Engineer: The most distinctive residue of this site is an aspartate that opens a run of three acidic residues. It belongs to our target, a NirD/YgiW/YdeI family stress tolerance protein from an unclassified Roseobacter, possibly just one domain of it.

The target sequence is: MKNGLWITCLLLAAPSTVFAGQTISAVEADSWVTVSGIVHQITDEDTFVLKDHTGQIPVYIGPNRMPVQQGMPVTVHGVVDDDFPREIYAKRIDGENGQSHTLDHQYD

The starting binder, a nanobody, is: QVQLQESGGGLVQAGGSLRLSCAASERISSFKAVGWFRQAPGREREFLAQIKIKYGDMYYAESVKDRTTISRDNAKNTVYLEMNNLNADDTGIYFCAAATSYSYFTPESFDYWGQGTQVTVSS

The two are predicted to dock like this:
């Protein structure tokens, strides 16, 4: 004998476009970040500008071959420095189709 | 305004080492990069090494990377170049240079230059 009281939980199927990381405007100094965006510009042999809908941030890759091109969508994993203007010291860059570039650390 | 002063040049025996200093008139933290170039007689200025000041990463020309070290001392506002196993082809004028914006491995990317110091390698 069953009481058929169905608890209809209204699951808000929130679009789980949870960015696994932060937006550029939300990054904090001295923190590990994961930020996705488009390569807006390559500004130096070791630096490019990452852009998302909230802003832009320079990404420093150190003495590594530039693994990205302008217009390329990427996810950057690294540490935001404690200076102004803020910059990401990149440790890994993930590109399209699961490509991943781990960056060497020459200064520790 | 900004002044860079090289020191440590002179006569060196083949197989020996050079150790150059570049003293800056401003804190080196005001630069993006400090680097070393050299110019042999009749040749163009050649990139040797640079250090990116903010993070301290070091960059070397492929032809010299195995025997060259760039370093810095922030307290002394000084950048150093050490090069070992010298030969006659290392004779030339050695220049310190600093960049305040983006840098590239070419002389055109550097905004400030020292006077240069002569290094002569005798056999």
């Amino acid at each position: 004998m069953k009481n058929g009281l169905w608890i209809t939980c209204l699951l808000l199927a929130a679009p789980s476009t949870v960015f696994a990381g932060q937006t550029i405007s939300a990054v904090e100094a001295d923190s590990w970040v994961t930020v996705s965006g488009i390569v807006h510009q390559i500004t130096d042999e070791d630096t490019f500008v990452l852009k998302d809908h909230t802003g832009q941030i320079p990404v420093y890759i150190g003495p590594n071959r530039m693994p990205v091109q302008q217009g390329m969508p990427v996810t950057v994993h690294g540490v935001v420095d404690d200076d102004f203007p803020r910059e990401i010291y990149a440790k890994r860059i993930d590109g399209e189709n699961g490509q991943s570039h781990t960056l060497d650390h020459q200064y520790d | 305004q900004v002044q860079l002063q090289e020191s440590g040049g002179g006569l060196v025996q083949a197989g020996g080492s050079l150790r150059l200093s570049c003293a800056a008139s401003e804190r080196i933290s005001s630069f993006k990069a400090v680097g070393w170039f050299r110019q042999a007689p009749g040749r163009e200025r050649e990139f040797l090494a640079q250090i990116k000041i903010k993070y301290g990463d070091m960059y070397y020309a492929e032809s010299v990377k195995d025997r060259t070290t760039i370093s810095r001392d922030n307290a002394k506002n000084t950048v150093y170049l050490e090069m070992n196993n010298l030969n006659a082809d290392d004779t030339g004028i050695y220049f310190c240079a600093a960049a305040t914006s983006y840098s590239y491995f070419t002389p055109e990317s550097f905004d400030y230059w020292g006077q240069g110091t002569q290094v002569t390698v005798s056999s």

Analyst: That aspartate is target Asp44, numbering sequentially along each chain rather than by an antibody scheme. All the structures and binding effects we discuss are computed predictions, with no laboratory measurement behind them.

Engineer: What does arginine in place of binder Tyr59, in CDR2, do?

Analyst: The starting design has no reliable placement on the target, so the tyrosine has no known partners. The variant ranks worse. It cannot be placed either, which leaves no contacts to explain the result.

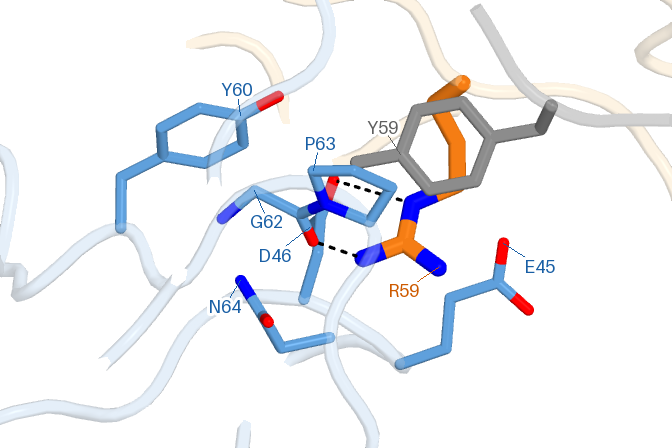
Arginine in place of Tyr59 near target Asp46, Tyr60 and Pro63, with the old side chain gray, the new one orange and target residues blue. These views use one predicted model apiece and draw its polar contacts as dashes; the discussion ignores those that don't recur across predictions.

Engineer: How about arginines in place of Lys32 in CDR1 and Lys54 in CDR2, with phenylalanine in place of Tyr104 in CDR3?

Analyst: Again, the old residues have no dependable contacts. This variant is predicted to bind better and becomes the parent sequence, the running best on which further mutations are made. A defined pose appears. Arg32 forms a salt bridge with target Glu87 and a hydrogen bond with Thr47. Arg54 pairs with target Asp81, lies against Asp83 and hydrogen-bonds to the Pro85 backbone, while Phe104 rests on target Thr43 and Asp44. Arginine plausibly suits this acidic surface, but the mutations arrive together, so none gets individual credit.

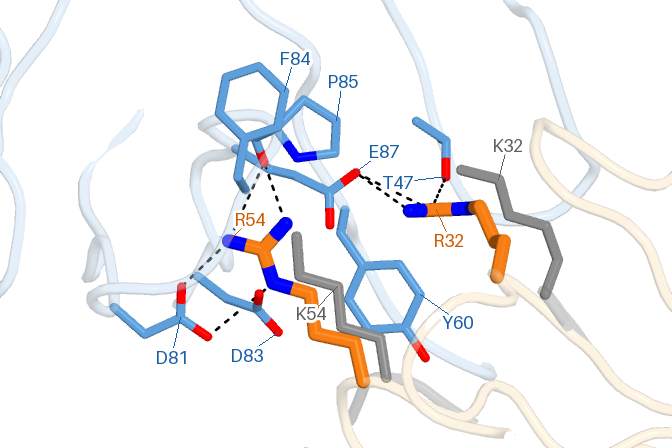
Arginines in place of Lys32 and Lys54, with target Thr47, Asp81, Asp83, Pro85 and Glu87.

Engineer: And serine in place of Tyr102 in CDR3?

Analyst: That ring sits against target Thr43, Asp44 and Thr47. The mutation is expected to help, and it is carried forward. Serine only grazes Thr43 and Asp44, but binder Arg32 gains salt bridges to target Asp44 and Asp46, and binder Ser103 hydrogen-bonds to Asp44. The smaller residue may let its neighbors settle against the acidic run.

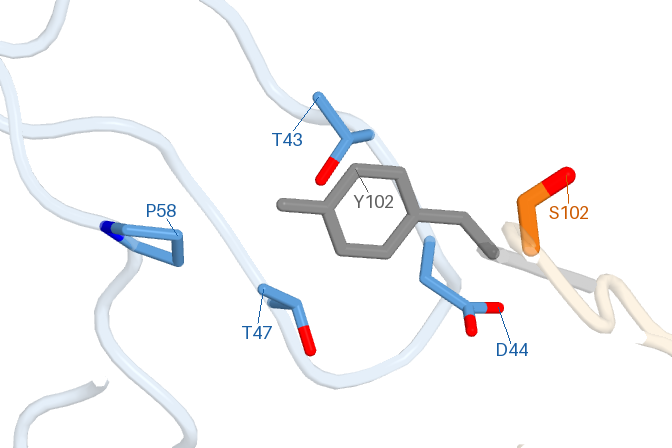
Serine in place of Tyr102, with target Thr43, Asp44 and Thr47.

Engineer: What about leucine in place of Tyr55, phenylalanine in place of Tyr59 and glycine in place of Phe104?

Analyst: Tyr55, in CDR2, leans on target Tyr60, Tyr89 and Tyr107 and hydrogen-bonds to Glu87. Tyr59 hydrogen-bonds to target Asp46 and Tyr60 and lies along Asp46, Gly62 and Pro63. Phe104 covers target Thr43 through Glu45, with a backbone hydrogen bond to Asp44. The variant ranks far worse and has no trustworthy pose. Losing aromatic surface and hydroxyl groups probably matters, though the blame cannot be divided.

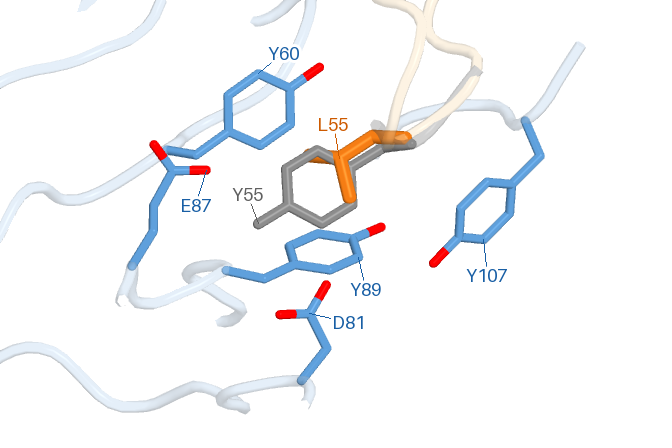
Leucine in place of Tyr55, overlaid on the parent pose, with target Tyr60, Glu87, Tyr89 and Tyr107.

Engineer: What happens with tyrosine in place of Asp57 in CDR2?

Analyst: The aspartate hydrogen-bonds to target Tyr60 and the Gln106 backbone, and touches Pro63. With tyrosine, the nanobody is predicted to bind much worse and can no longer be placed reliably. A large ring may not fit where a short carboxylate accepts hydrogen bonds.

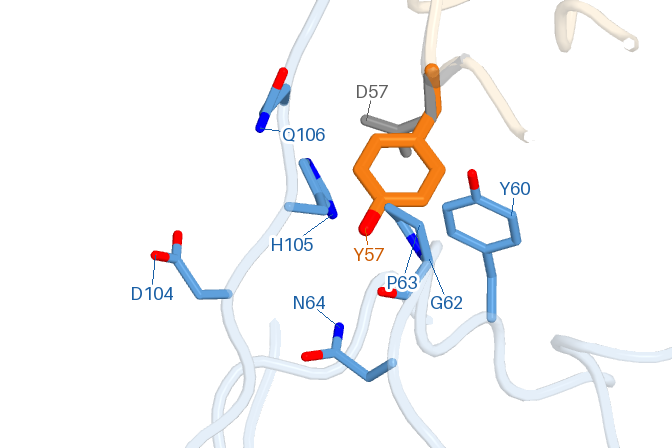
Tyrosine in place of Asp57, overlaid on the parent pose, with target Tyr60, Pro63 and Gln106.

Engineer: And glutamine in place of Asp57?

Analyst: The same links to target Tyr60, Pro63 and Gln106 are at stake. This is also expected to hurt badly, with the pose again uncertain. Glutamine can hydrogen-bond but is longer and neutral, so polarity alone seems insufficient.

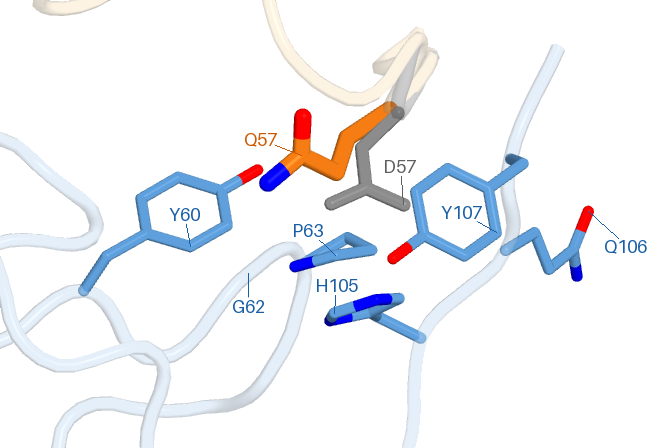
Glutamine in place of Asp57, overlaid on the parent pose, with target Tyr60, Pro63 and Gln106.

Engineer: What does lysine in place of Arg32 do?

Analyst: The arginine bridges target Asp44, Asp46 and Glu87 and hydrogen-bonds to Thr47. Lysine ranks far worse. It keeps only the Asp44 salt bridge, and binder Asp57 loses its bond to target Gln106. Since the charge is unchanged, the likely difference is arginine's broad guanidinium group, which can engage several partners at once.

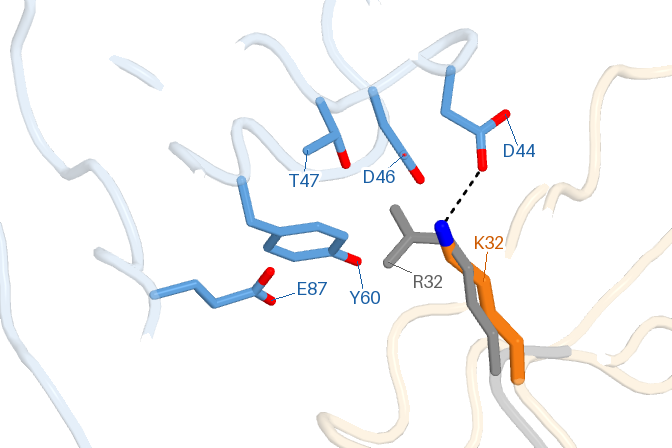
Lysine in place of Arg32, with target Asp44, Asp46, Thr47 and Glu87.

Engineer: How does proline in place of Arg54 fare?

Analyst: In the parent sequence, Arg54 forms salt bridges with target Asp81, Asp83 and Glu87 and hydrogen-bonds to the backbone of Asp83 and Pro85. The variant is predicted to bind far worse, and no convincing pose remains. Proline offers neither charge nor hydrogen-bond donors, and it may also distort CDR2.

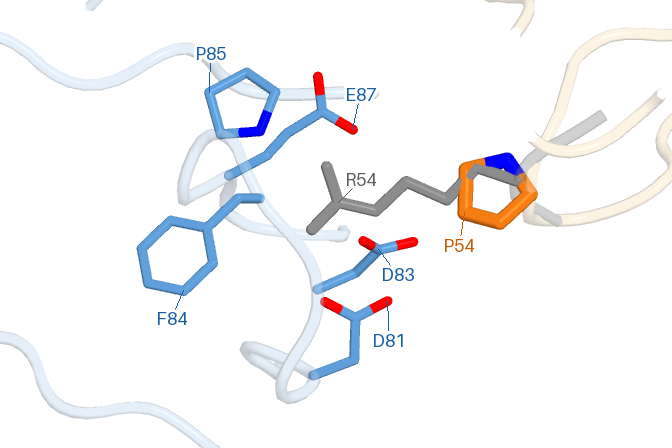
Proline in place of Arg54, overlaid on the parent pose, with target Asp81, Asp83, Pro85 and Glu87.

Engineer: What about asparagine in place of Phe105 in CDR3?

Analyst: The ring rests against target Glu45. Asparagine ranks worse. It hydrogen-bonds to Glu45, which also gains a salt bridge from binder Lys52 and contact with binder Tyr59. These gains do not explain the outcome; perhaps a larger nonpolar side chain is worth more here than an exposed hydrogen bond.

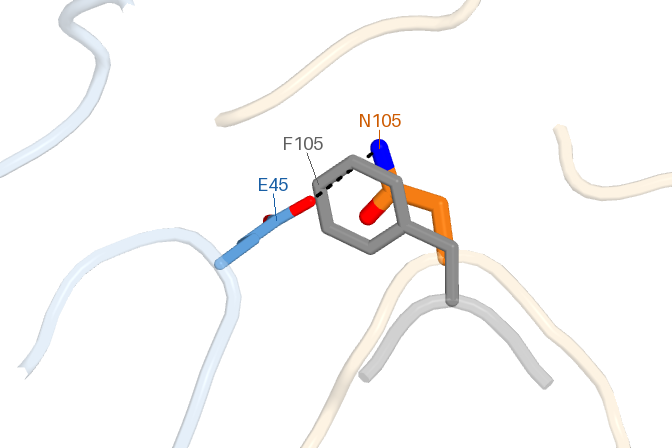
Asparagine in place of Phe105, with target Glu45.

Engineer: And lysine in place of Arg54?

Analyst: That arginine holds the target's acidic loop around Asp83, along with Glu87. The mutation is expected to hurt, though less than proline. Lysine still pairs with target Asp81 and Glu87, and binder Tyr55 gains a hydrogen bond to Asp81, but the Asp83 salt bridge and the backbone bonds disappear. Charge apparently does part of the job, and arginine's extra donors do the rest.

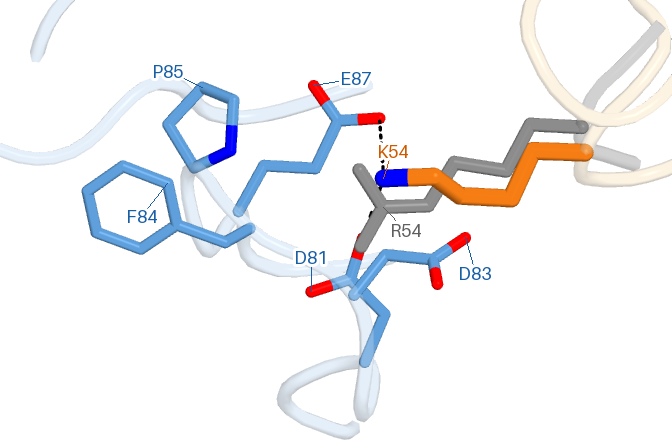
Lysine in place of Arg54, with target Asp81, Asp83, Pro85 and Glu87.

Engineer: What does alanine in place of Asp57 do?

Analyst: It replaces the carboxylate that meets target Tyr60, Pro63 and Gln106. The variant ranks far worse, without a dependable pose. Because a small residue fares as poorly as the larger ones, crowding cannot be the whole story. The position seems to need aspartate's combination of reach and charge.

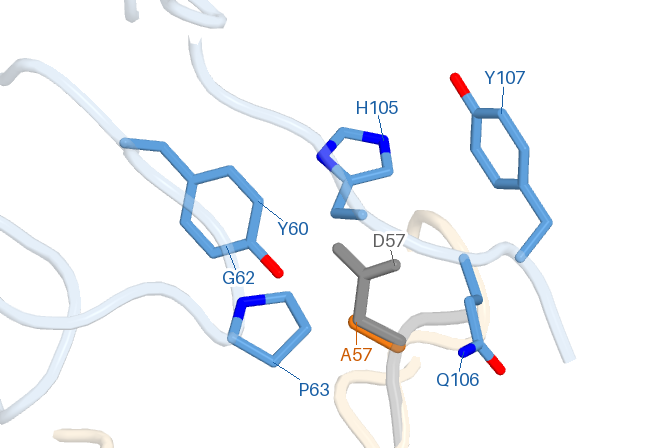
Alanine in place of Asp57, overlaid on the parent pose, with target Tyr60, Pro63 and Gln106.

Engineer: How about glycine in place of Ser109 in CDR3?

Analyst: The serine has no lasting contact with the target. This variant is predicted to bind better and becomes the parent sequence. Glycine makes no steady contact either. Binder Ser102 now sits against target Asp44, while the hydrogen bonds from binder Asp57 to target Gln106 and binder Ser103 to target Asp44 are lost. The contacts give no clear reason, although glycine may ease the loop's conformation.

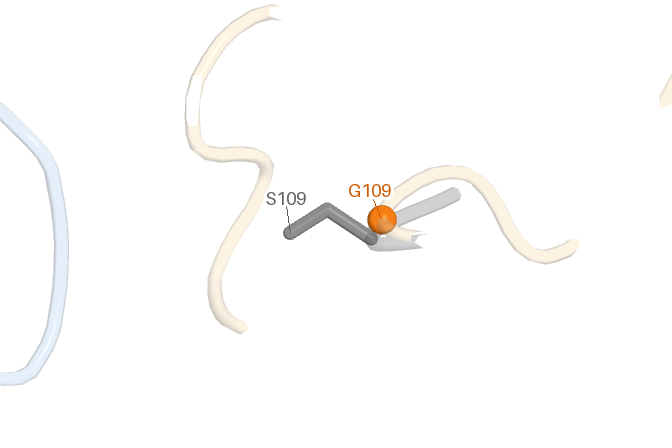
Glycine in place of Ser109, with no target residue near enough to draw.

Engineer: What happens with methionine in place of Phe105?

Analyst: The phenylalanine still lies against target Glu45. The mutation is expected to hurt greatly, and the pose becomes unreliable. In this version of CDR3, a flexible chain may not supply the support that the rigid ring does.

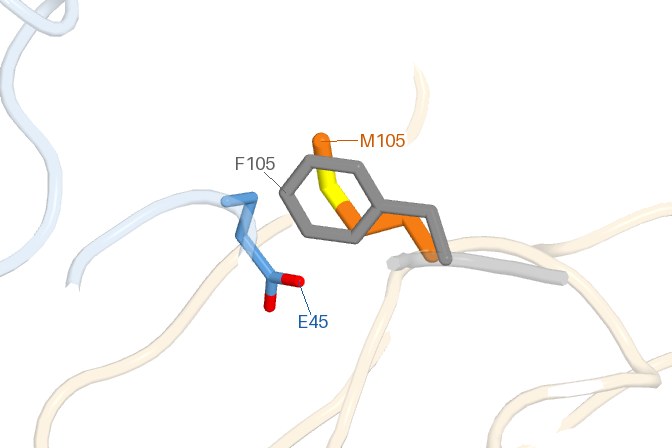
Methionine in place of Phe105, overlaid on the parent pose, with target Glu45.

Engineer: And leucine in place of Ser29 in CDR1?

Analyst: Ser29 makes no consistent contact with the target. The variant ranks far worse. Leucine has no steady partner there either, so contacts do not account for it. One possibility is a disturbance of the loop that carries binder Arg32.

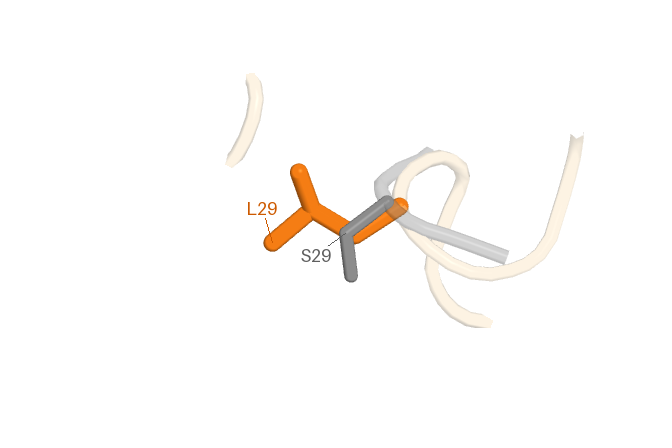
Leucine in place of Ser29, with no target residue near enough to draw.

Engineer: What about asparagine in place of Ser101, tyrosine in place of Ser102 and methionine in place of Phe105?

Analyst: Within CDR3, Ser101 has no regular target partner, Ser102 touches target Asp44, and Phe105 touches target Glu45. The combination ranks better and is carried forward. Asn101 still lacks a steady partner, Tyr102 rests on Asp44 and Met105 on Glu45, while binder Tyr55 stops pressing against target Glu87. The contacts hardly explain the gain. Methionine alone is expected to hurt, and removing Tyr102 ranks better in an earlier background, so these positions probably depend on their neighbors.

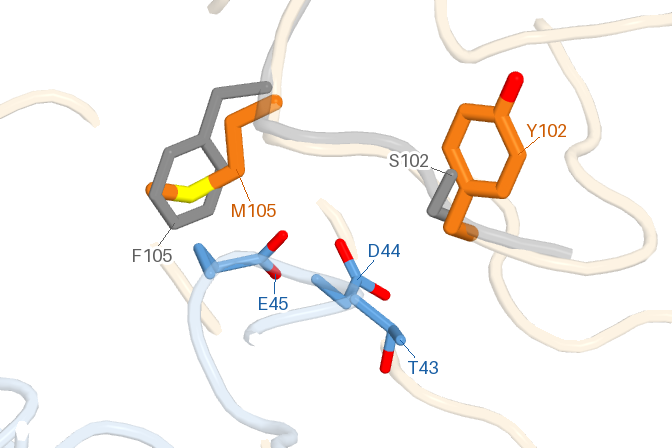
Tyrosine in place of Ser102 and methionine in place of Phe105, with target Thr43, Asp44 and Glu45.

Engineer: What does leucine in place of Tyr59 do?

Analyst: The tyrosine hydrogen-bonds to target Asp46 and Tyr60 and lies across Asp46, Gly62 and Pro63. Leucine is predicted to bind far worse, with no settled pose. It lacks both the flat ring and the hydroxyl, and either loss could be responsible.

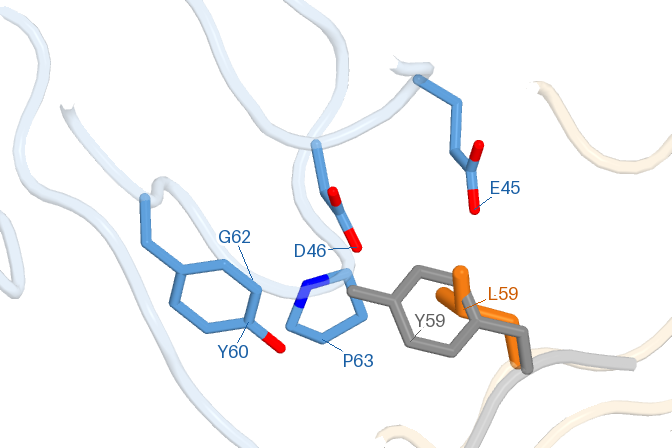
Leucine in place of Tyr59, overlaid on the parent pose, with target Asp46, Tyr60, Gly62 and Pro63.

Engineer: Which design is best overall?

Analyst: The one carrying Arg32, Arg54, Asn101, Phe104, Met105 and Gly109, with Tyr102 restored. It ranks far better than the start, and its predicted interface is confident.

Its sequence is: QVQLQESGGGLVQAGGSLRLSCAASERISSFRAVGWFRQAPGREREFLAQIKIRYGDMYYAESVKDRTTISRDNAKNTVYLEMNNLNADDTGIYFCAAATNYSFMTPEGFDYWGQGTQVTVSS

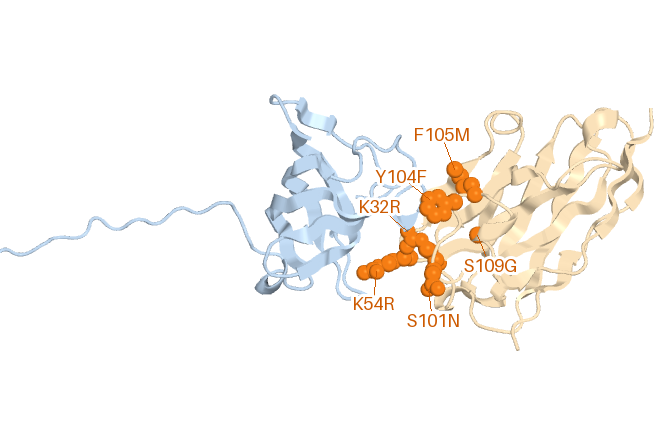
The whole final complex, with the target pale blue, the binder pale orange and side chains that differ from the start as orange spheres.

Engineer: So what does this target want from a binder?

Analyst: The predictions favor arginines that meet clusters of acids: binder Arg32 at target Asp44, Asp46 and Glu87, and binder Arg54 at target Asp81, Glu87 and the backbone of Asp83 and Pro85. Binder Lys52 and Gln50 also engage the acidic run, though neither is varied here.

Around target Tyr60, they favor a short carboxylate at binder position 57 and tyrosine at 59. Binder Tyr55 supplies another ring against target Tyr60 and Tyr89, although it is never changed alone. CDR3 covers target Thr43 through Glu45 with Tyr102, Phe104 and Met105, and adds backbone hydrogen bonds from Ser103 and Phe104. Its side chains are best judged in combination, and glycine is favored at 109.

The predictions argue against shortening either arginine to lysine, putting proline at 54, replacing Asp57 or Tyr59, and using asparagine at 105 or lone methionine there. They also disfavor leucine at 29, even though that position makes no steady contact with the target.